Designing a nanobody against a DUF6876 domain

A tyrosine at the very end of the target's chain is the most distinctive residue of this site, offering an aromatic ring, a hydroxyl and exposed backbone. The target is a DUF6876 domain-containing protein from Pseudomonadota, possibly one domain of it. Every structure and binding change described here is a computed prediction, and none comes from an experiment.

Target sequence: MDSSQLKHNMAQFTGTENYYRHVLSRMKYTDGVQFFAENAGGGAYWFLDIVGTELIEIQQSQPFISIKLRAQDNKADISATDGNDSPLYKRHIEFTDCPDGVWEFYLIDGIMLLTREY

Starting nanobody: QVQLQESGGGLVMTGGSLRLSCAVSGRSVSDYDIAWFRQAPGKEREFVSGMLGRVGRTYSADSVKDRFTISRDKTKNTVYLQMNSLKPEDTAVYYCAAARFVLRAAMNREEKYDYWGQGTQVTVSS

Predicted complex (target, then binder):
């Protein structure tokens, strides 16, 4: 699924019927996040693994985290803020097949979701 | 613990306006998703309008979205419901409710809210 198709399909998620439990952590995620994980390149569960193991630990002092995955030219940068543009986290991803674009998420009380689902 | 106290109810003529207040104590209003519900005699409690505290986004039921506006004053830690063009059908007890987090798809579901005020009566006369 290319970047434009992925963005279009993700925009249709404005809520969730199900919560899924991340395999490696206590994090839960929504239908929209599952769709991203299944359809971004060959799959983006590696990204959920990073959020669920590294950002979830920040959640204890930051109940609301805004997350951006900036993918370009088979590389990506992950950044997270407290919702007021105060930086909490940065990580570079040297190799990914995630489609080019800026992919945006929230992590709220241990639940990862698309921004439009909130 | 979060505590909610509604005020501003009363009797108003059809076509009039009223502003309800929900004073939040114990915690910041910005850390909670706040909604107004109402219950008319003999009817189920229904969602009126809500505000997502962390992002400030608001939602209203279709029946009131052109007449009611939810807002807040962070310095007073208070959420408001401005009700304009009131109709007899708006007669109800209005409740303020809060949760730490409510997804958009569930914002109209009263069971998702953990804290409730005692309610304030609004009566719209013909």
């Amino acid at each position: 699924m290319d970047s434009s198709q992925l963005k279009h399909n993700m925009a249709q998620f404005t809520g969730t019927e199900n919560y899924y439990r991340h395999v490696l952590s206590r994090m839960k995620y929504t239908d929209g996040v599952q769709f991203f994980a299944e359809n971004a390149g060959g799959g983006a569960y590696w990204f959920l693994d990073i959020v669920g193991t590294e950002l979830i630990e920040i959640q204890q002092s930051q109940p609301f985290i805004s997350i951006k995955l900036r993918a370009q030219d088979n590389k990506a940068d992950i950044s997270a803020t407290d919702g007021n543009d105060s930086p909490l986290y940065k990580r570079h991803i040297e190799f990914t097949d995630c489609p080019d674009g800026v992919w945006e998420f929230y992590l709220i009380d241990g639940i990862m979701l698309l921004t439009r689902e909130y | 613990q979060v505590q909610l106290q509604e005020s501003g109810g009363g009797l108003v003529m059809t076509g009039g306006s009223l502003r309800l207040s929900c004073a939040v104590s114990g915690r910041s209003v910005s850390d909670y998703d706040i909604a107004w519900f109402r219950q008319a005699p003999g009817k189920e409690r229904e969602f009126v309008s809500g505000m997502l505290g962390r992002v400030g986004r608001t939602y209203s039921a279709d029946s009131v979205k052109d007449r009611f506006t939810i807002s807040r004053d962070k310095t007073k830690n208070t959420v408001y419901l401005q009700m304009n063009s009131l109709k007899p059908e708006d007669t109800a007890v209005y409740y303020c409710a809060a949760a730490r987090f409510v997804l958009r798809a569930a914002m109209n579901r009263e069971e998702k809210y953990d804290y409730w005020g005692q309610g304030t009566q609004v009566t719209v006369s013909s």

Numbering runs sequentially along each chain, without an antibody scheme. The tyrosine is Y118. The target's site also includes nonpolar F64, Y106, I108, I111 and L113, acidic D109 and E117, and a loop carrying T14, G15, T16 and Y19. Each mutant is made from the best design so far and compared with it, and all changes are in the binder.

1. What does L52→H + R104→K + A106→G do? Result: The mutant is less likely to bind, by the model, and is dropped. In CDR2, L52 rests against the target's Y118. In CDR3, R104 lies against the target's T14 and hydrogen-bonds to E117, backbone to backbone, while A106 has no lasting contact. The mutant cannot be placed reliably, so no single change can be blamed.

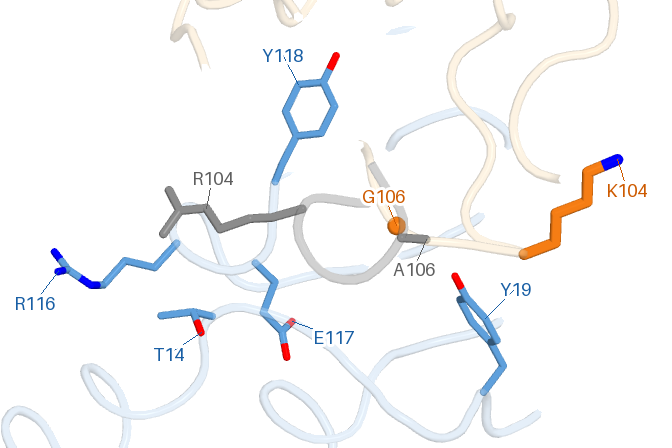
R104→K and A106→G laid onto the earlier design's pose near target T14, Y19, E117 and Y118, with old side chains gray, new ones orange and target residues blue. Dashes in these pictures mark polar contacts in a single prediction; only those that persist from model to model count as bonds in the text.

2. How does R54→H + F101→V + L103→V fare? Result: The modelled interface deteriorates sharply, leaving no dependable pose. The binder's R54 ordinarily meets the target's F64, L103 meets T16, and F101 nestles among I108, I111, L113 and Y118. Valine probably cannot fill the ring's place on that nonpolar patch, but the other changes may contribute. The starting design stays.

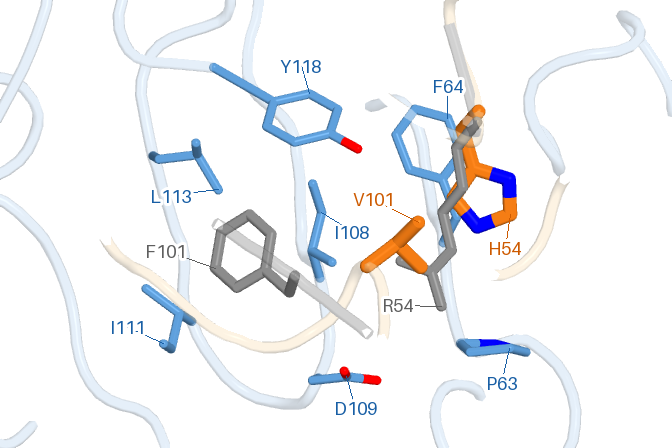
R54→H and F101→V laid onto the earlier design's pose, with target F64, I108, I111, L113 and Y118.

3. And L103→R alone? Result: This is expected to be a much weaker binder, and it is set aside. A leucine leaning on the target's T16 becomes long and positively charged. With the mutant's position uncertain, we can only infer that such a side chain suits this loop poorly.

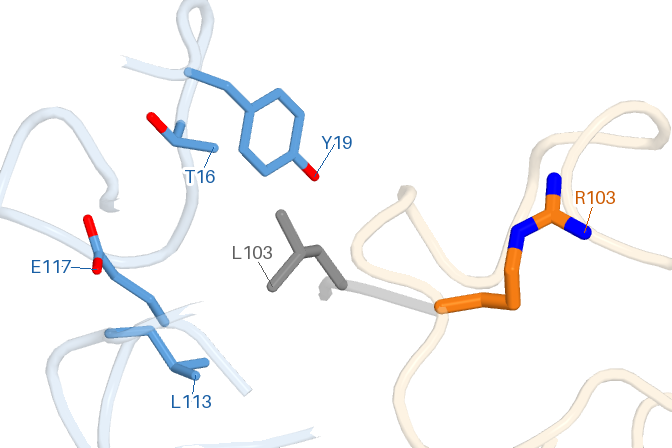
L103→R laid onto the earlier design's pose, near target T16, Y19 and E117.

4. What about G53→D + R57→Y + L103→I? Result: The modelled interaction gets far weaker, and none of the changes is kept. In CDR2, G53 only grazes the target's Y118, while R57 hydrogen-bonds to that residue's backbone. Tyrosine may fail to replace that bond, and isoleucine alters the shape facing the target's T16. No trustworthy pose emerges to separate these possibilities.

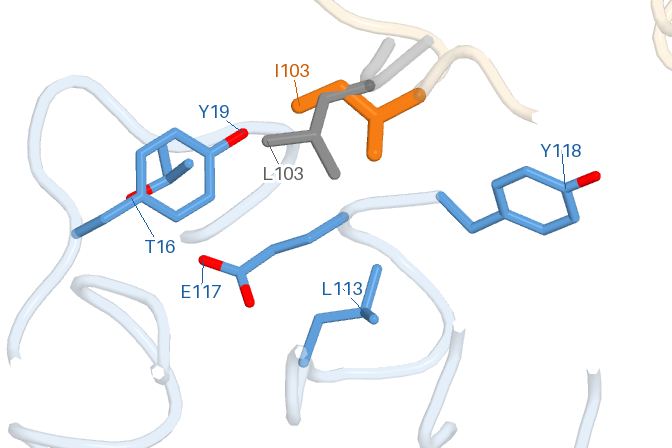
L103→I near target T16, Y19, E117 and Y118.

5. What follows from L103→D? Result: The modelled interface improves, and this mutant becomes the best design so far. Leucine only presses against the target's T16, whereas aspartate lies against G15 and T16 and hydrogen-bonds to the T16 backbone. A short carboxylate is a natural partner for a loop's backbone amide, which plausibly explains the gain. Nearby, the binder's F101 picks up the target's Y19, and R104 settles against Y118.

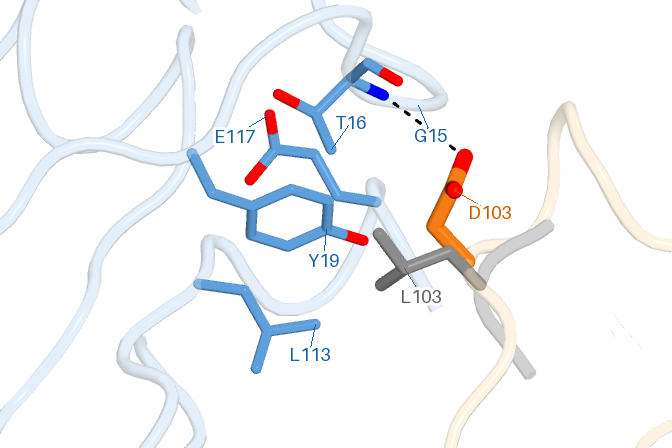
L103→D beside target G15, T16 and Y19.

6. What does D31→N do in CDR1? Result: The mutant is more likely to bind, by the model, and N31 is carried forward. Aspartate merely brushes the target's P63, but asparagine sits properly against it. The two are nearly the same size, so a neutral amide may simply be easier to hold beside a nonpolar proline. The binder's R54 also gains a backbone hydrogen bond to the target's Y118.

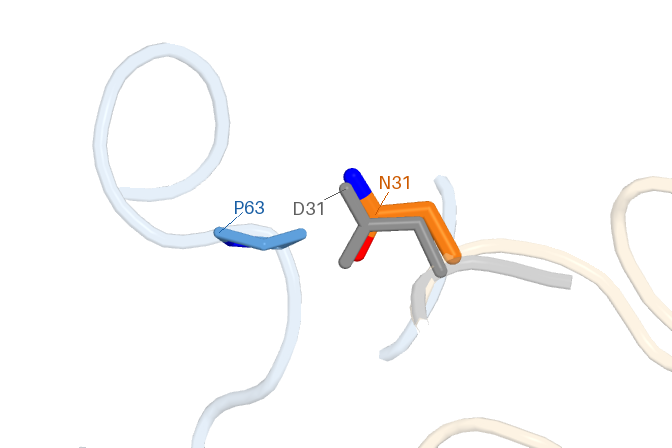
D31→N beside target P63.

7. How does L52→A + R54→F compare? Result: A stronger binder is expected, so both changes stay. A52 still touches the target's Y118, as leucine did. By now R54 contacts the target's F64, I108 and Y118; F54 keeps these and the backbone hydrogen bond, and adds P63. An aromatic ring should suit these nonpolar neighbours, though credit belongs to the pair. The binder's G53 gains a backbone hydrogen bond to Y118, while R104 loses a bond to the Y118 backbone and regains contact with the target's T14.

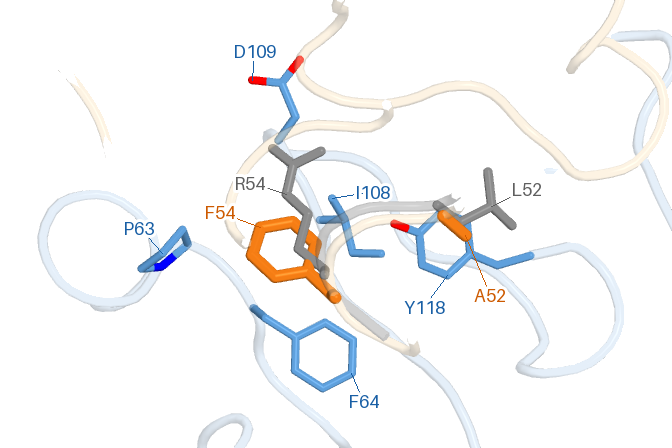
R54→F and L52→A with target P63, F64, I108 and Y118.

8. What happens with G53→M? Result: The modelled interaction gets weaker, and glycine stays. Both residues make the backbone hydrogen bond to the target's Y118, and methionine's side chain adds no contact. The contacts do not explain the loss; perhaps this part of CDR2 benefits from glycine's backbone freedom.

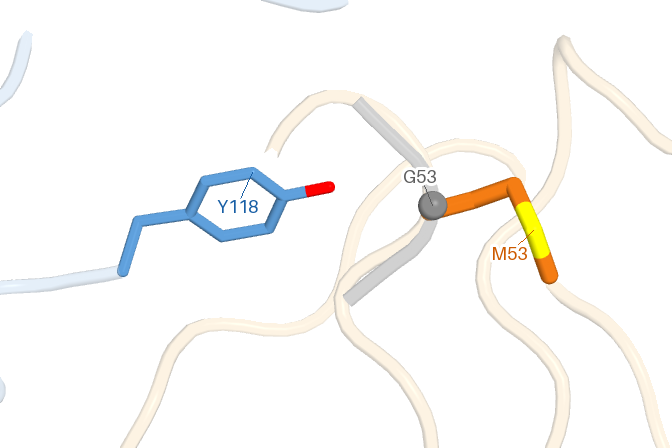
G53→M near target Y118.

9. What about N31→S? Result: By the model, binding becomes less likely, so N31 is retained. Serine hardly reaches the target's P63, where asparagine rests against it. Together with the earlier aspartate, this suggests that the position needs both a neutral side chain and enough length.

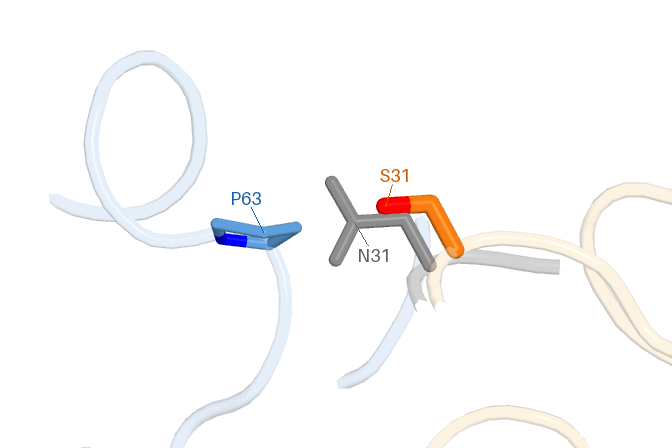
N31→S beside target P63.

10. What is the effect of A52→V? Result: The modelled interface deteriorates markedly, and alanine stays. Valine touches the target's Y118 just as alanine does, so the contacts offer no explanation. One possibility is that branching right next to the backbone crowds this stretch of CDR2.

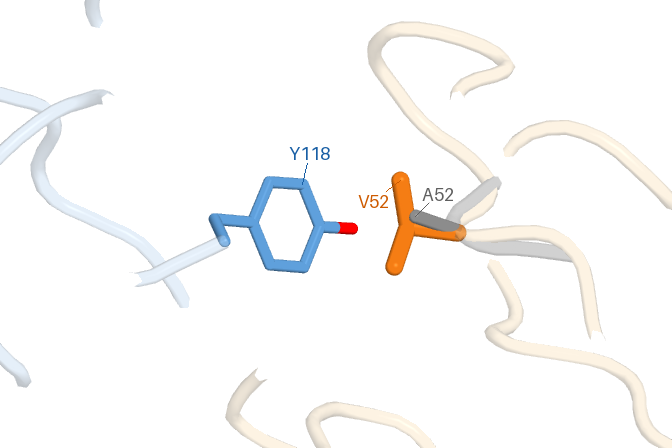
A52→V next to target Y118.

11. How does D33→W + D103→H fare? Result: The mutant is far less likely to bind, by the model, and is discarded. In CDR1, D33 lies against the target's Y118 and hydrogen-bonds to it, while D103 bonds to the T16 backbone. Both short carboxylates give way to bulky rings, and no credible pose remains. Losing either anchor could be responsible.

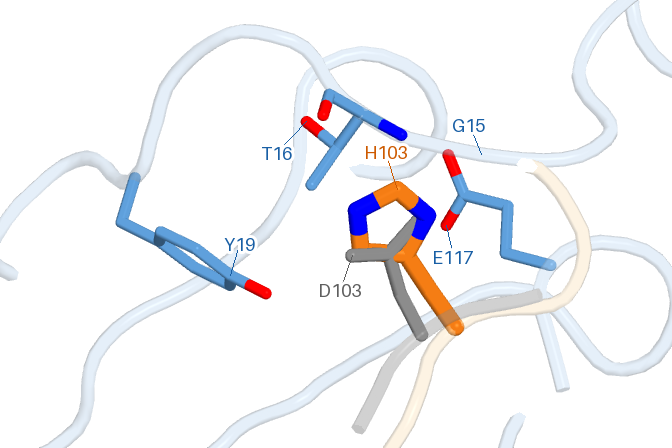
D103→H near target G15, T16 and Y19.

12. What does V55→I + N108→S do? Result: A far weaker binder is expected, and the pair is not adopted. In CDR2, V55 sits among the target's F64, Y106 and Y118, while the binder's N108, in CDR3, has no consistent target contact. Both changes look mild, yet the mutant has no reliable placement, and the earlier contacts do not say why.

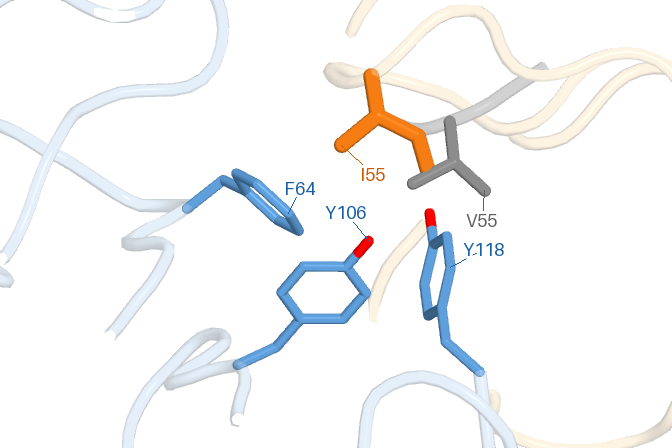
V55→I with target F64, Y106 and Y118.

13. And D33→Y + F54→N + D103→P? Result: The modelled interaction gets much weaker, leaving the best design so far unchanged. The binder gives up the carboxylates that bond to the target's Y118 and T16, along with the ring covering P63, F64, I108 and Y118. Proline also constrains the CDR3 backbone. The new pose is too uncertain to apportion the damage.

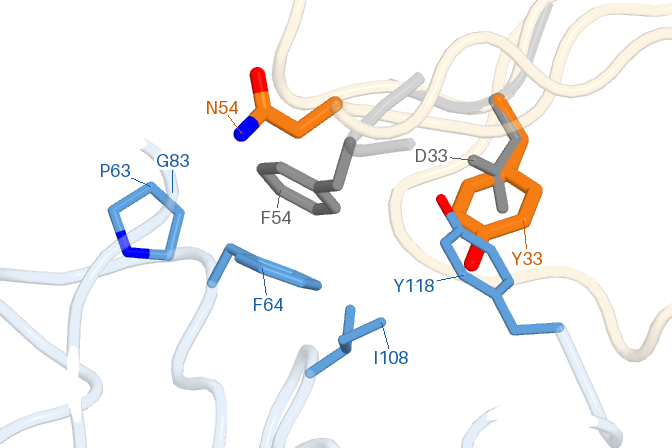
F54→N and D33→Y laid onto the earlier design's pose, with target P63, F64, I108 and Y118.

14. What comes of A52→F? Result: This is expected to be a weaker binder, so A52 remains. Phenylalanine touches the target's Y118 but finds no new partner. Since the smaller valine costs more, bulk alone cannot explain this position. Extra size seems to buy nothing, and branching beside the backbone may be especially awkward.

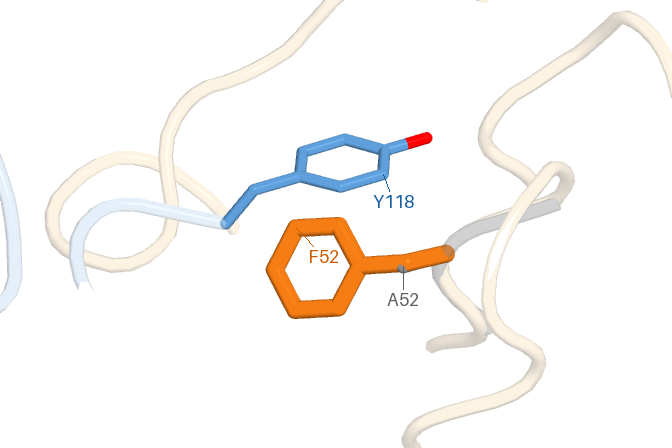
A52→F next to target Y118.

15. What does V102→I do in CDR3? Result: The modelled interface deteriorates, and valine is kept. Either side chain only skims the target's Y118. The binder's R104 gains a contact with the target's E117, so the contacts leave the decline unexplained.

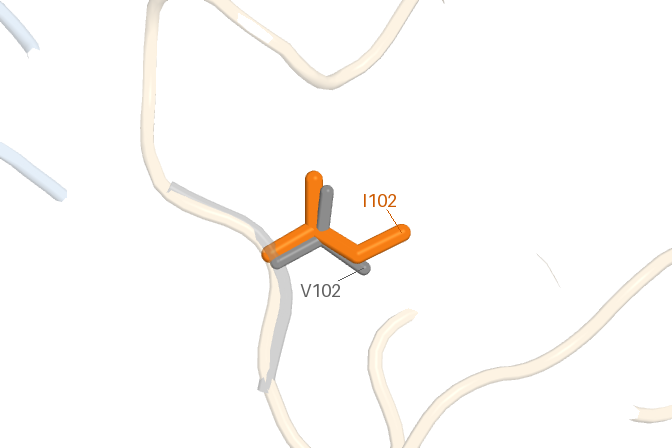
V102→I, with no target residue close enough to be drawn.

16. How does V55→I + Y59→T + E110→P compare? Result: The modelled interaction gets stronger, and all three changes are carried forward. I55 meets the same target residues as valine: F64, Y106 and Y118. In CDR2, T59 gives up tyrosine's glancing touch on Y118, and CDR3 position 110 has no regular target contact before or after. Isoleucine might fill its space better, or proline might steady the loop, but neither is isolated. V55→I also appears in mutant 12, with the opposite outcome, so the accompanying changes appear to matter.

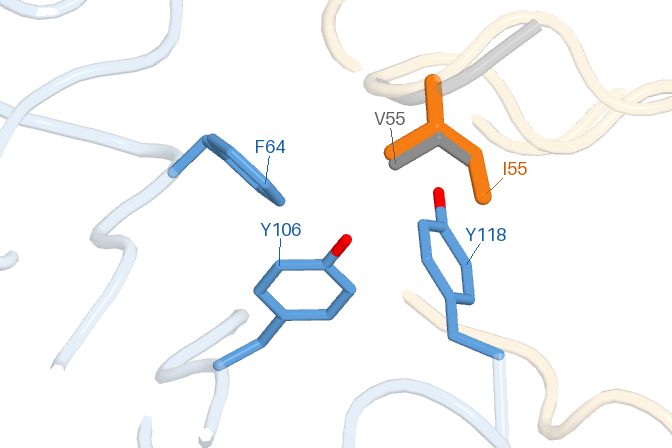
V55→I among target F64, Y106 and Y118.

17. What happens with D103→E? Result: The model makes this mutant less likely to bind, and aspartate stays. By this stage D103 hydrogen-bonds to both the target's T16 backbone and Y19. Glutamate keeps the T16 bond and lies against G15 and T16, but loses the bond to Y19. The charge is unchanged, so the extra methylene probably carries the carboxylate out of position.

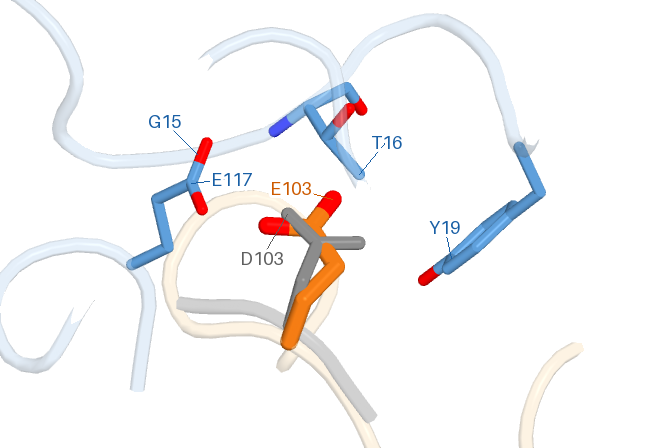
D103→E beside target G15, T16 and Y19.

18. What about F54→V + I55→P? Result: The modelled interface deteriorates severely, and both changes are rejected. These CDR2 neighbours together cover the target's P63, F64, Y106, I108 and Y118. Valine offers less surface than a ring, and proline may distort a backbone that bonds to Y118. Without a convincing pose, either remains a possible cause.

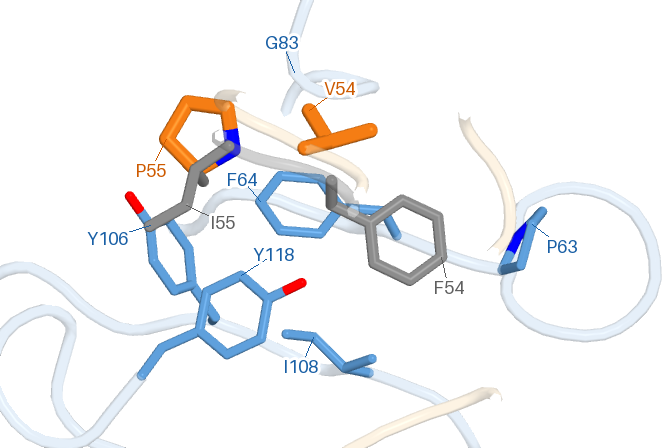
F54→V and I55→P with target P63, F64, Y106, I108 and Y118.

The best design overall is mutant 16, which carries D31→N + L52→A + R54→F + V55→I + Y59→T + L103→D + E110→P. It is expected to be a much stronger binder than the starting nanobody, and its interface is predicted with confidence.

Final nanobody: QVQLQESGGGLVMTGGSLRLSCAVSGRSVSNYDIAWFRQAPGKEREFVSGMAGFIGRTTSADSVKDRFTISRDKTKNTVYLQMNSLKPEDTAVYYCAAARFVDRAAMNRPEKYDYWGQGTQVTVSS

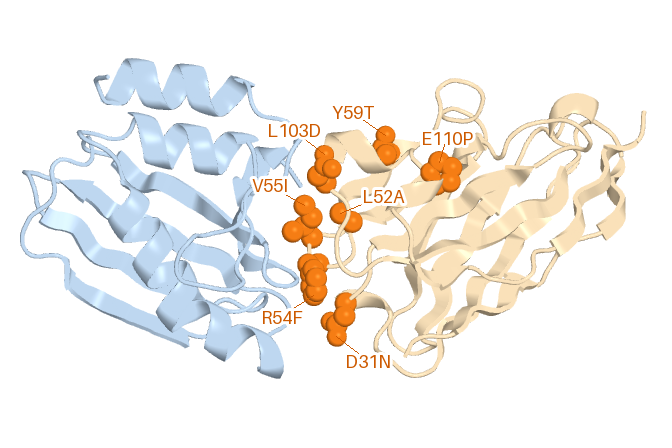
The whole final complex, with the target pale blue, the binder pale orange and side chains that differ from the start as orange spheres.

What does this target want from a binder? The predictions favor surrounding its Y118, with hydrogen bonds from the binder's D33, R57 and the backbone at 53 and 54. They favor nonpolar side chains on its nonpolar surface: an aromatic ring at binder position 54 against P63, F64 and I108, valine or isoleucine at 55 against F64 and Y106, and F101 against Y19, I108, I111 and L113. At the edges, the binder's R100 forms a salt bridge with the target's D109, and R104 bonds to E117 through the backbone. These roles rest on modelled contacts or combined changes.

Single changes give firmer guidance. The predictions favor a short acid at binder position 103 for the target's T16 and Y19, asparagine at 31 against P63, alanine at 52, glycine at 53 and valine at 102. They argue against arginine or the longer glutamate at 103, aspartate or serine at 31, and enlarging 52, 53 or 102, especially with valine at 52. Replacing D33, F54 or F101 also looks risky, since every mutant that does so is predicted to bind far more weakly, though always alongside other changes.